Shaping a nanobody against an antibiotic biosynthesis monooxygenase

The target is a protein annotated as an antibiotic biosynthesis monooxygenase.

Target sequence: MTTPLTLIATLVAKAGFEVELEQTLQGLQGPSRSEADCIQYDFHRDAEQARTFHMIEQWRDEAALTAHEATPHFQTALPFIERAAEKLTITKMYRIS

The binder is a nanobody, with loops CDR1, CDR2 and CDR3, numbered sequentially rather than by an antibody scheme.

Starting sequence: EVQLVESGGGLVQPGGSLRLSCTASGMIASIHIMGWYRQAPGNQRELAATITSGGATAYADSVKGRFTISRDKNTVYLQMNSLKPEDTAVYYCHLFGLESGGDASGYWGQGTQVTVSS

Structure prediction before any mutation:
Amino acid sequence: MTTPLTLIATLVAKAGFEVELEQTLQGLQGPSRSEADCIQYDFHRDAEQARTFHMIEQWRDEAALTAHEATPHFQTALPFIERAAEKLTITKMYRIS
Amino acid sequence: EVQLVESGGGLVQPGGSLRLSCTASGMIASIHIMGWYRQAPGNQRELAATITSGGATAYADSVKGRFTISRDKNTVYLQMNSLKPEDTAVYYCHLFGLESGGDASGYWGQGTQVTVSS
Repeated sequence: MTTPLTLIATLVAKAGFEVELEQTLQGLQGPSRSEADCIQYDFHRDAEQARTFHMIEQWRDEAALTAHEATPHFQTALPFIERAAEKLTITKMYRIS
Repeated sequence: EVQLVESGGGLVQPGGSLRLSCTASGMIASIHIMGWYRQAPGNQRELAATITSGGATAYADSVKGRFTISRDKNTVYLQMNSLKPEDTAVYYCHLFGLESGGDASGYWGQGTQVTVSS
């Protein structure tokens, strides 16, 4: 049994694109949660930084994440994310205890 | 730093084909999107096709069924078939990197001219 892959995507919207980025990321939540190997896919607004959002994700393994990247809902969102975000940081991790 | 080296543009008759290639070198993020954007004179730069580091593809409606994007490691190819005068544009290779533990970064090639004319 392998430890699930945890991923945090942190995105900062370009000024004036906050609503577009939020809507795009929120639209990913339902379809992503429906993927067979998705364990967690939860959208968050940063508690202090107004234009910052976080997606907290868990995937069964790396192959599950690769499959997620191939889905129509992910592919459809990418151009909107590229347009609306000024910063995107991806952190991948495995729980150790 | 990432560098993008493009090739394959040129002049072709309507109905013809061209194959563009773009090789990325340098510090390439493990999660990235490579693709081709195009810009005709007087127009905004628009997406033609993208491929992710995981192999997922997406196409603009105007090119679906005619263009095919593919990759071999850090080289991305755009096979353009059934070319129309409307496809005339400068085609730019683009890489948008989703750096683990760092910020996303975008890189553009110099562009290669595709001209479809009788």

The site lies mainly on the target's helical residues between Glu69 and Arg83 and the strand from Leu88 to Lys92. All structures and changes in binding here are computed predictions, unconfirmed by experiment. Every substitution is made in the binder's current lead, initially the starting sequence.

Problem. The starting binder cannot be placed reliably, so its contacts are unknown. What does methionine in place of Ile31, in CDR1, do?

Solution. The predicted effect is neutral. The pose stays uncertain, and the lead is unchanged.

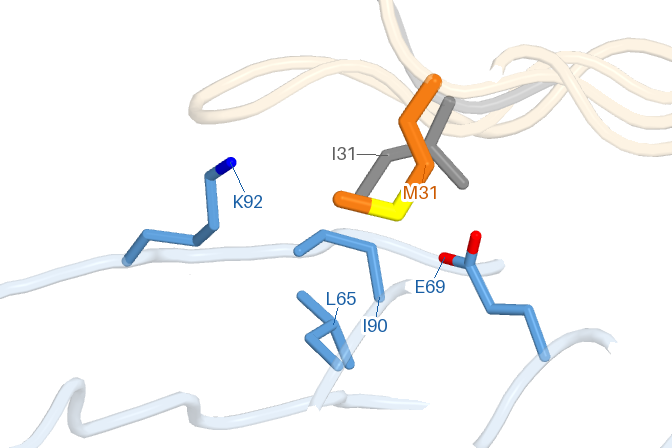
Methionine replacing Ile31 near target Glu69 and Ile90, with the old side chain gray, the new orange and target residues blue. In every panel, a dashed line is a polar contact in that particular model; the text counts only contacts that most of the models share.

Problem. What about alanine in place of Thr52 in CDR2, with asparagine in place of Leu98 in CDR3, neither having known contacts?

Solution. The pair scores below the current lead and is dropped. With no dependable pose, contacts cannot explain why.

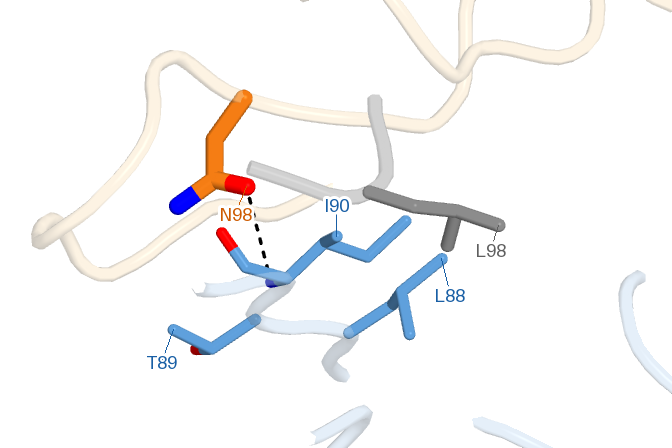
Asparagine replacing Leu98 near target Leu88, Thr89 and Ile90, the old binder overlaid on the new pose.

Problem. Ala58, in CDR2, also has no known partner. Does serine in its place matter?

Solution. It scores about level and is not kept. The placement remains unresolved.

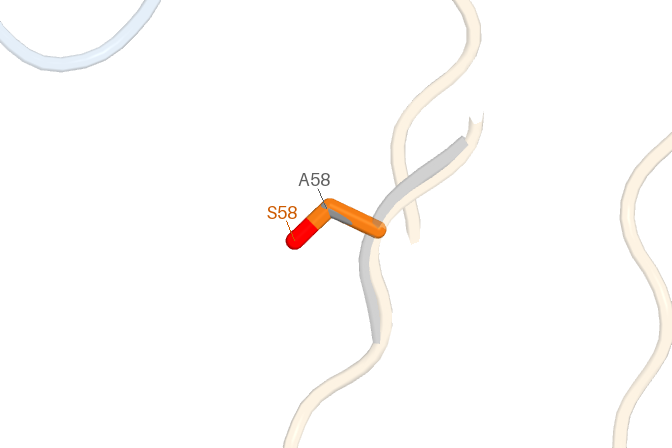
Serine replacing Ala58, the old binder overlaid on the new pose, with no target residue close enough to draw.

Problem. Still without a pose, what follows from asparagine in place of Ser53 in CDR2 and arginine in place of Glu99 in CDR3?

Solution. The predicted effect is positive, and this becomes the current lead. A pose emerges, with Asn53 brushing target Gln75 and Leu78, and Arg99 grazing target Ile90. Such light contacts explain little, and either substitution could be responsible.

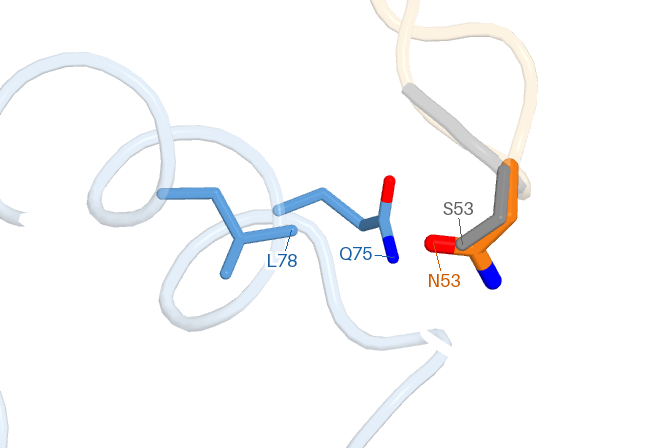
Asparagine replacing Ser53 near target Gln75 and Leu78, the old binder overlaid on the new pose.

Problem. Leu98 rests against target Leu78, Leu88 and Ile90, while Arg99 grazes Ile90. How do arginine in place of Leu98 and lysine in place of Arg99 fare?

Solution. They score far below the current lead, and the pose becomes unreliable. Putting a charge into a hydrophobic patch is a plausible cause, though the lysine may contribute.

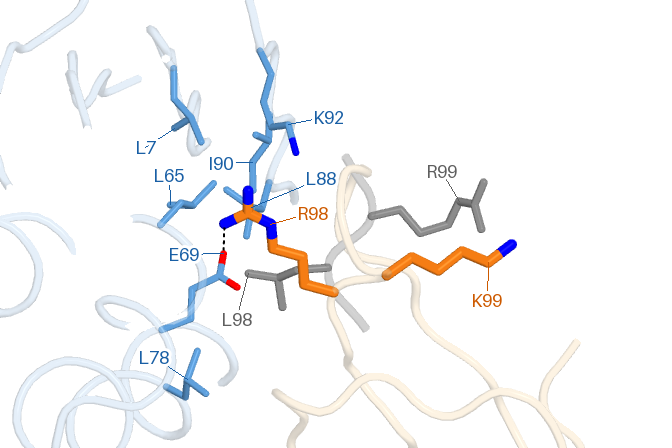
Arginine and lysine replacing Leu98 and Arg99, near target Leu78, Leu88 and Ile90.

Problem. Ser100, in CDR3, lightly touches target Ile90 and Lys92. What happens with leucine in its place?

Solution. The predicted effect is negative. The binder loses its defined placement, perhaps because this spot suits a small polar side chain.

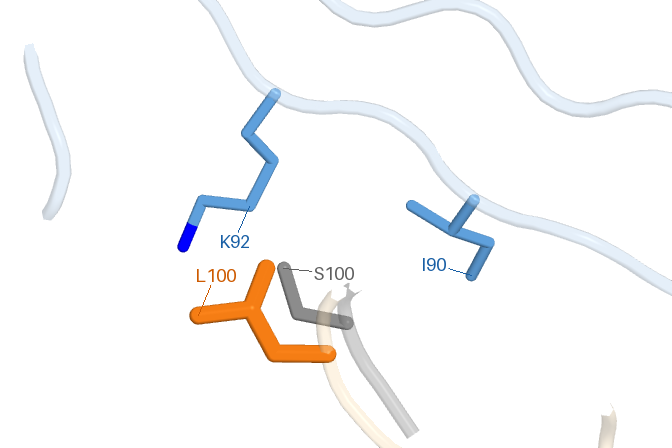
Leucine replacing Ser100 near target Ile90 and Lys92.

Problem. Asn53 brushes target Gln75 and Leu78, and Ser100 skims target Ile90 and Lys92. What of leucine in place of Asn53 with proline in place of Ser100?

Solution. This scores far below the current lead, without a trustworthy pose. Both side chains lose hydrogen-bonding groups and proline constrains the backbone, but these possible costs cannot be separated.

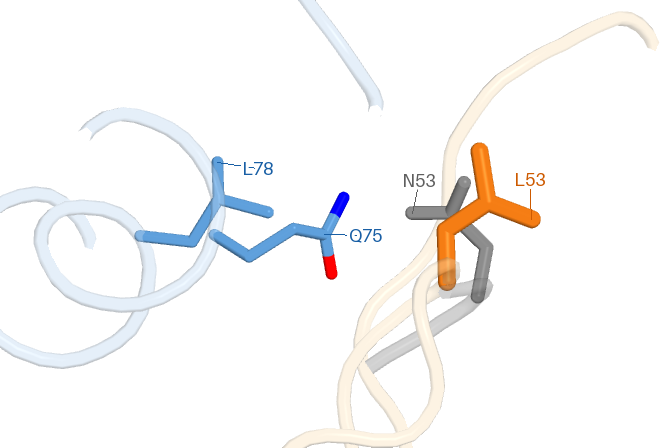
Leucine replacing Asn53 near target Gln75 and Leu78, the variant overlaid on the earlier pose.

Problem. Ile33, in CDR1, lies against target Leu78 and Glu82. What does valine in its place do?

Solution. The predicted effect is strongly positive, giving a new lead. Val33 meets target Leu78 and Pro79. The binder's framework Tyr37 now presses against and hydrogen bonds to target Glu82, which binder His94 also contacts. Removing one carbon probably lets the helix settle closer.

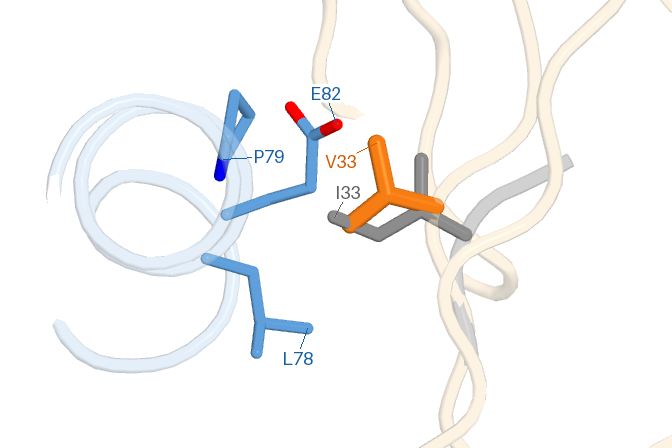
Valine replacing Ile33 near target Leu78, Pro79 and Glu82.

Problem. Ala56 in CDR2 touches target Gln75, and Gly102 in CDR3 forms a backbone hydrogen bond with target Ile90. How do valine in place of Ala56 and histidine in place of Gly102 fare?

Solution. The pair scores below the current lead. Val56 still meets Gln75, but His102 only skims the strand. Binder Gly101 takes over the backbone bond, while packing against target Pro79 and Glu82 diminishes, suggesting a shifted fit.

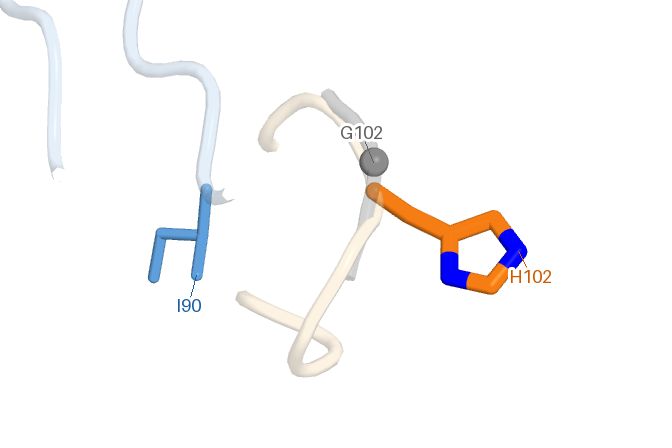
Histidine replacing Gly102 near target Ile90.

Problem. Ile31 now sits against target Glu69, Phe74 and Leu78. What about valine in its place?

Solution. The score is about the same, and isoleucine stays. Val31 keeps Glu69 and Phe74 but misses Leu78, and binder Val33 leaves target Pro79. Those losses apparently cost little.

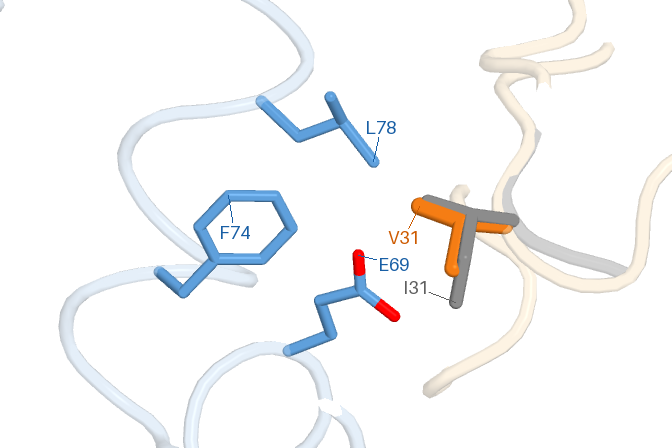
Valine replacing Ile31 near target Glu69, Phe74 and Leu78.

Problem. Ala58 touches target Pro79, while Ala104 in CDR3 rests on target Leu88 and bonds with its backbone. What follows from leucine in place of Ala58 and glycine in place of Ala104?

Solution. The pair scores above the current lead and replaces it. Leu58 spans target Pro79, Phe80 and Arg83. Gly104 keeps the backbone bond without the packing, and binder Ile31 leaves target Leu78. Wider coverage of the helix may explain the gain, although neither substitution is tested alone.

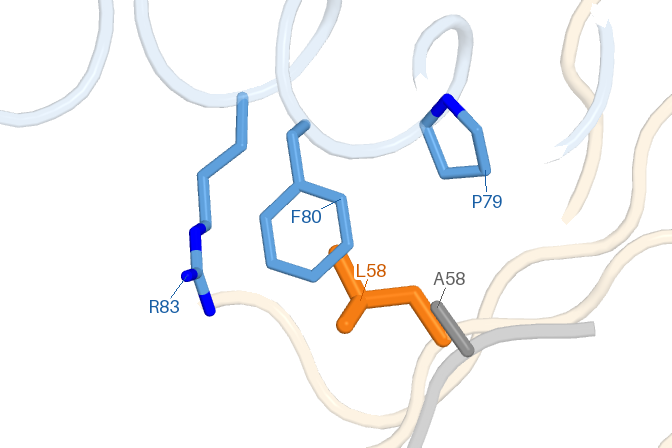
Leucine replacing Ala58 near target Pro79, Phe80 and Arg83.

Problem. Asp103, in CDR3, hydrogen bonds to target Thr89. What does phenylalanine in its place do?

Solution. The predicted effect is strongly negative. Phe103 merely brushes target Leu88 and Thr89, and packing against target Phe74 and Glu82 is reduced. The ring cannot replace the hydrogen bond, which likely helps position the loop.

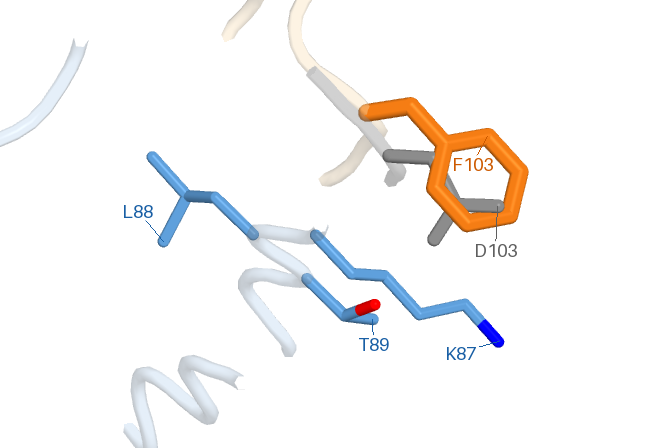
Phenylalanine replacing Asp103 near target Lys87, Leu88 and Thr89.

Problem. In CDR2, Asn53 and the backbone of Gly54 now hydrogen bond to target Gln75. How do arginine in place of Asn53 and aspartate in place of Gly54 fare?

Solution. They score far below the current lead. Arg53 grazes Gln75 and Asp54 leans on it, but neither bonds to it, and binder Val33 loses target Pro79. Simple contact seems a poor replacement for well-aligned hydrogen bonds.

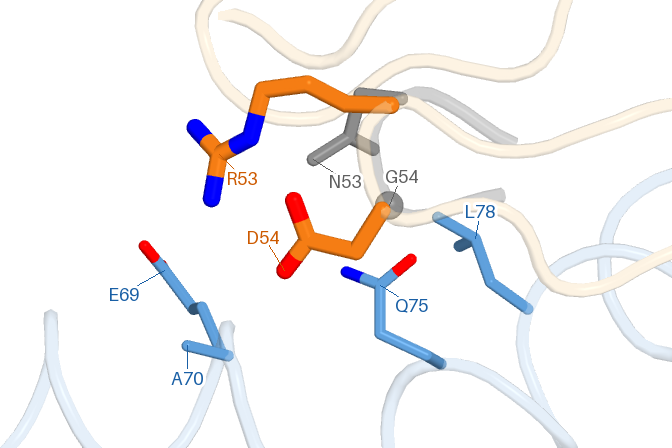
Arginine and aspartate replacing Asn53 and Gly54, near target Glu69, Gln75 and Leu78.

Problem. Asp103 bonds to target Thr89, and Gly104 to the backbone of target Leu88. What about histidine in place of Asp103 and lysine in place of Gly104?

Solution. The predicted effect is negative. Neither new residue holds a stable contact, and the binder's bonds from Ser100 to target Lys92 and from Gly102 to target Ile90 disappear. The loop appears to peel off the strand.

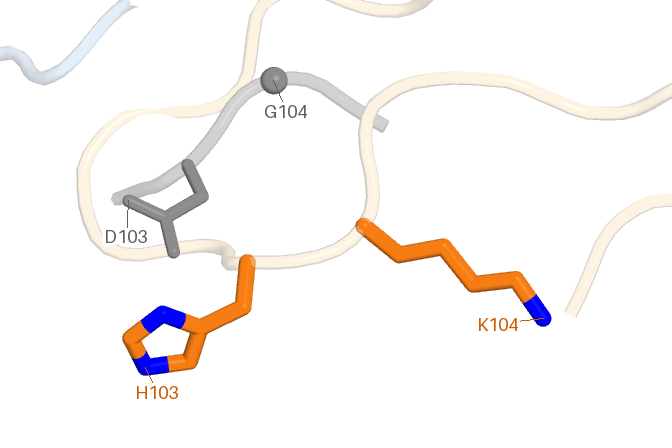
Histidine and lysine replacing Asp103 and Gly104, the old binder overlaid on the new pose, with no target residue close enough to draw.

Problem. Gly101, in CDR3, skims target Ile90 and Lys92, and Asp103 bonds to target Thr89. What happens with methionine in place of Gly101 and phenylalanine in place of Asp103?

Solution. This scores far below the current lead. Neither residue stays in touch with the target, and binder Ser100 loses its bond to Lys92. Phenylalanine alone is already very costly, so methionine's share is unclear.

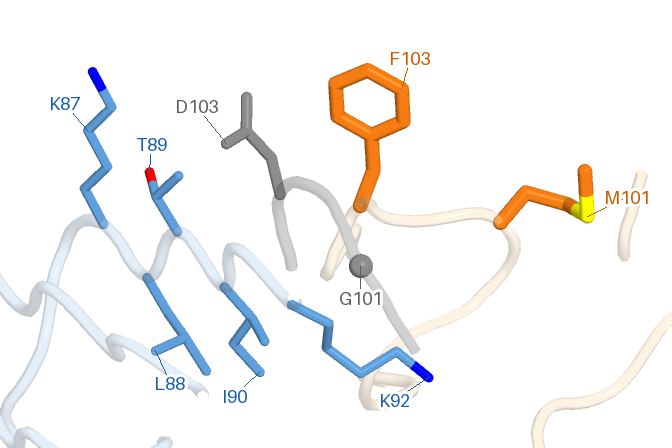
Methionine and phenylalanine replacing Gly101 and Asp103, near target Thr89, Ile90 and Lys92.

Problem. Asn53 hydrogen bonds to target Gln75, and Ser100 to target Lys92. How do isoleucine in place of Asn53 and threonine in place of Ser100 fare?

Solution. The predicted effect is strongly negative. Ile53 hardly reaches Gln75, and Thr100 touches Lys92 without bonding, despite its hydroxyl. Losing these polar links probably matters, in unknown proportions.

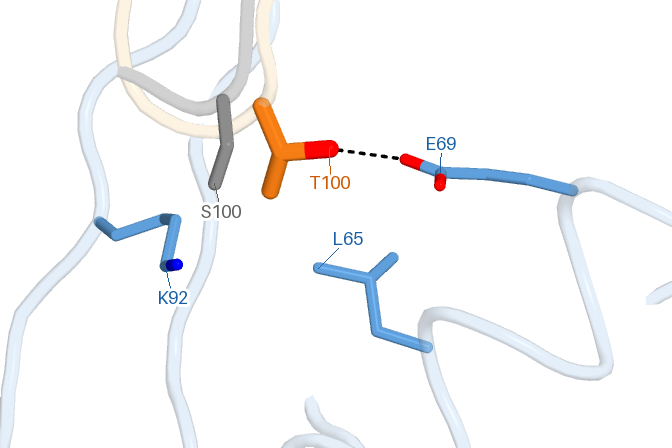
Threonine replacing Ser100 near target Leu65, Glu69 and Lys92.

Problem. Thr52 hydrogen bonds to target Gln75 and lies against target Leu78 and Pro79. What does serine in its place do?

Solution. It scores above the current lead and is carried forward. Ser52 keeps all these contacts, and binder Ile31 regains target Leu78. Dropping the methyl while retaining the hydroxyl may ease the fit.

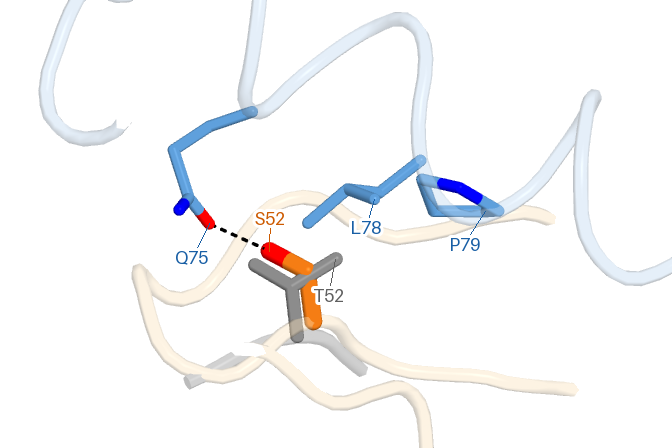
Serine replacing Thr52 near target Gln75, Leu78 and Pro79.

Problem. Leu98 now rests on target Leu88 and Ile90. What about methionine in its place?

Solution. The predicted effect is neutral, so leucine stays. Met98 contacts target Leu78 and Leu88, suggesting that the patch accepts either hydrophobic shape.

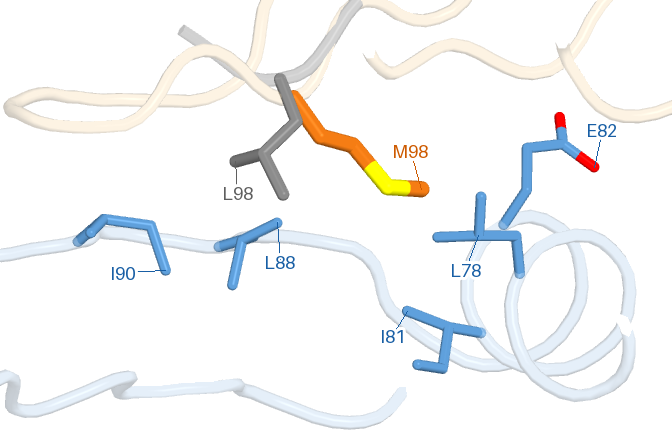
Methionine replacing Leu98 near target Leu78, Leu88 and Ile90.

Problem. Ser52 bonds to target Gln75 and touches target Leu78 and Pro79. How does phenylalanine in its place fare?

Solution. It scores far below the current lead, and no reliable pose remains. The ring lacks a hydroxyl and probably crowds the helix.

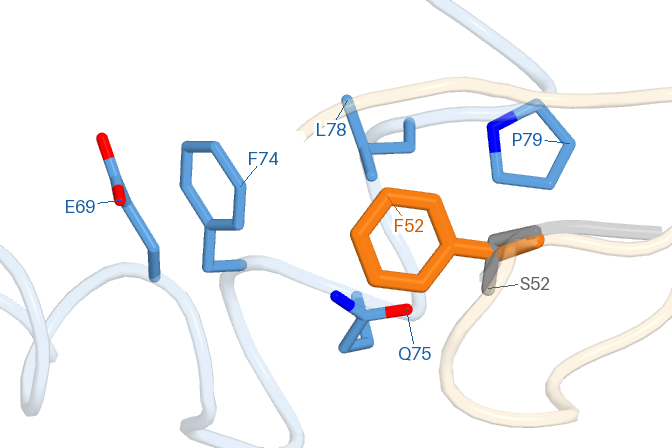
Phenylalanine replacing Ser52 near target Gln75, Leu78 and Pro79, the variant overlaid on the earlier pose.

The best design overall carries Val33, Ser52, Asn53, Leu58, Arg99 and Gly104. It scores far above the start, with a confidently predicted interface.

Final sequence: EVQLVESGGGLVQPGGSLRLSCTASGMIASIHVMGWYRQAPGNQRELAATISNGGATLYADSVKGRFTISRDKNTVYLQMNSLKPEDTAVYYCHLFGLRSGGDGSGYWGQGTQVTVSS

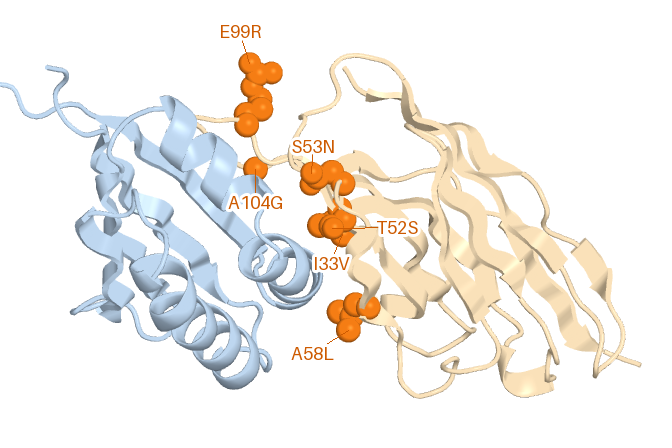
The final complex, target pale blue and binder pale orange, with side chains changed from the start as orange spheres.

What does this target want? Along its helical face, the predictions favor compact side chains: binder Val33 and Ser52 against target Leu78 and Pro79, with Ser52, Asn53 and the Gly54 backbone hydrogen bonding to target Gln75. Binder Tyr37 and His94 bond to target Glu82, while Leu58 has room to cover target Pro79, Phe80 and Arg83. Medium-sized hydrophobic residues suit binder position 31, near target Phe74, and position 98, near target Leu88.

Along the strand, the predictions favor a slim, polar CDR3, with Gly102 and Gly104 bonding to the backbone of target Ile90 and Leu88, Asp103 to target Thr89, and Ser100 to target Lys92. They disfavor bulk at binder position 52 and hydrophobic replacements for Ser100 or Asp103. On the weaker evidence of paired substitutions, they also disfavor replacing Asn53, enlarging these glycines, or putting a polar or charged side chain at position 98.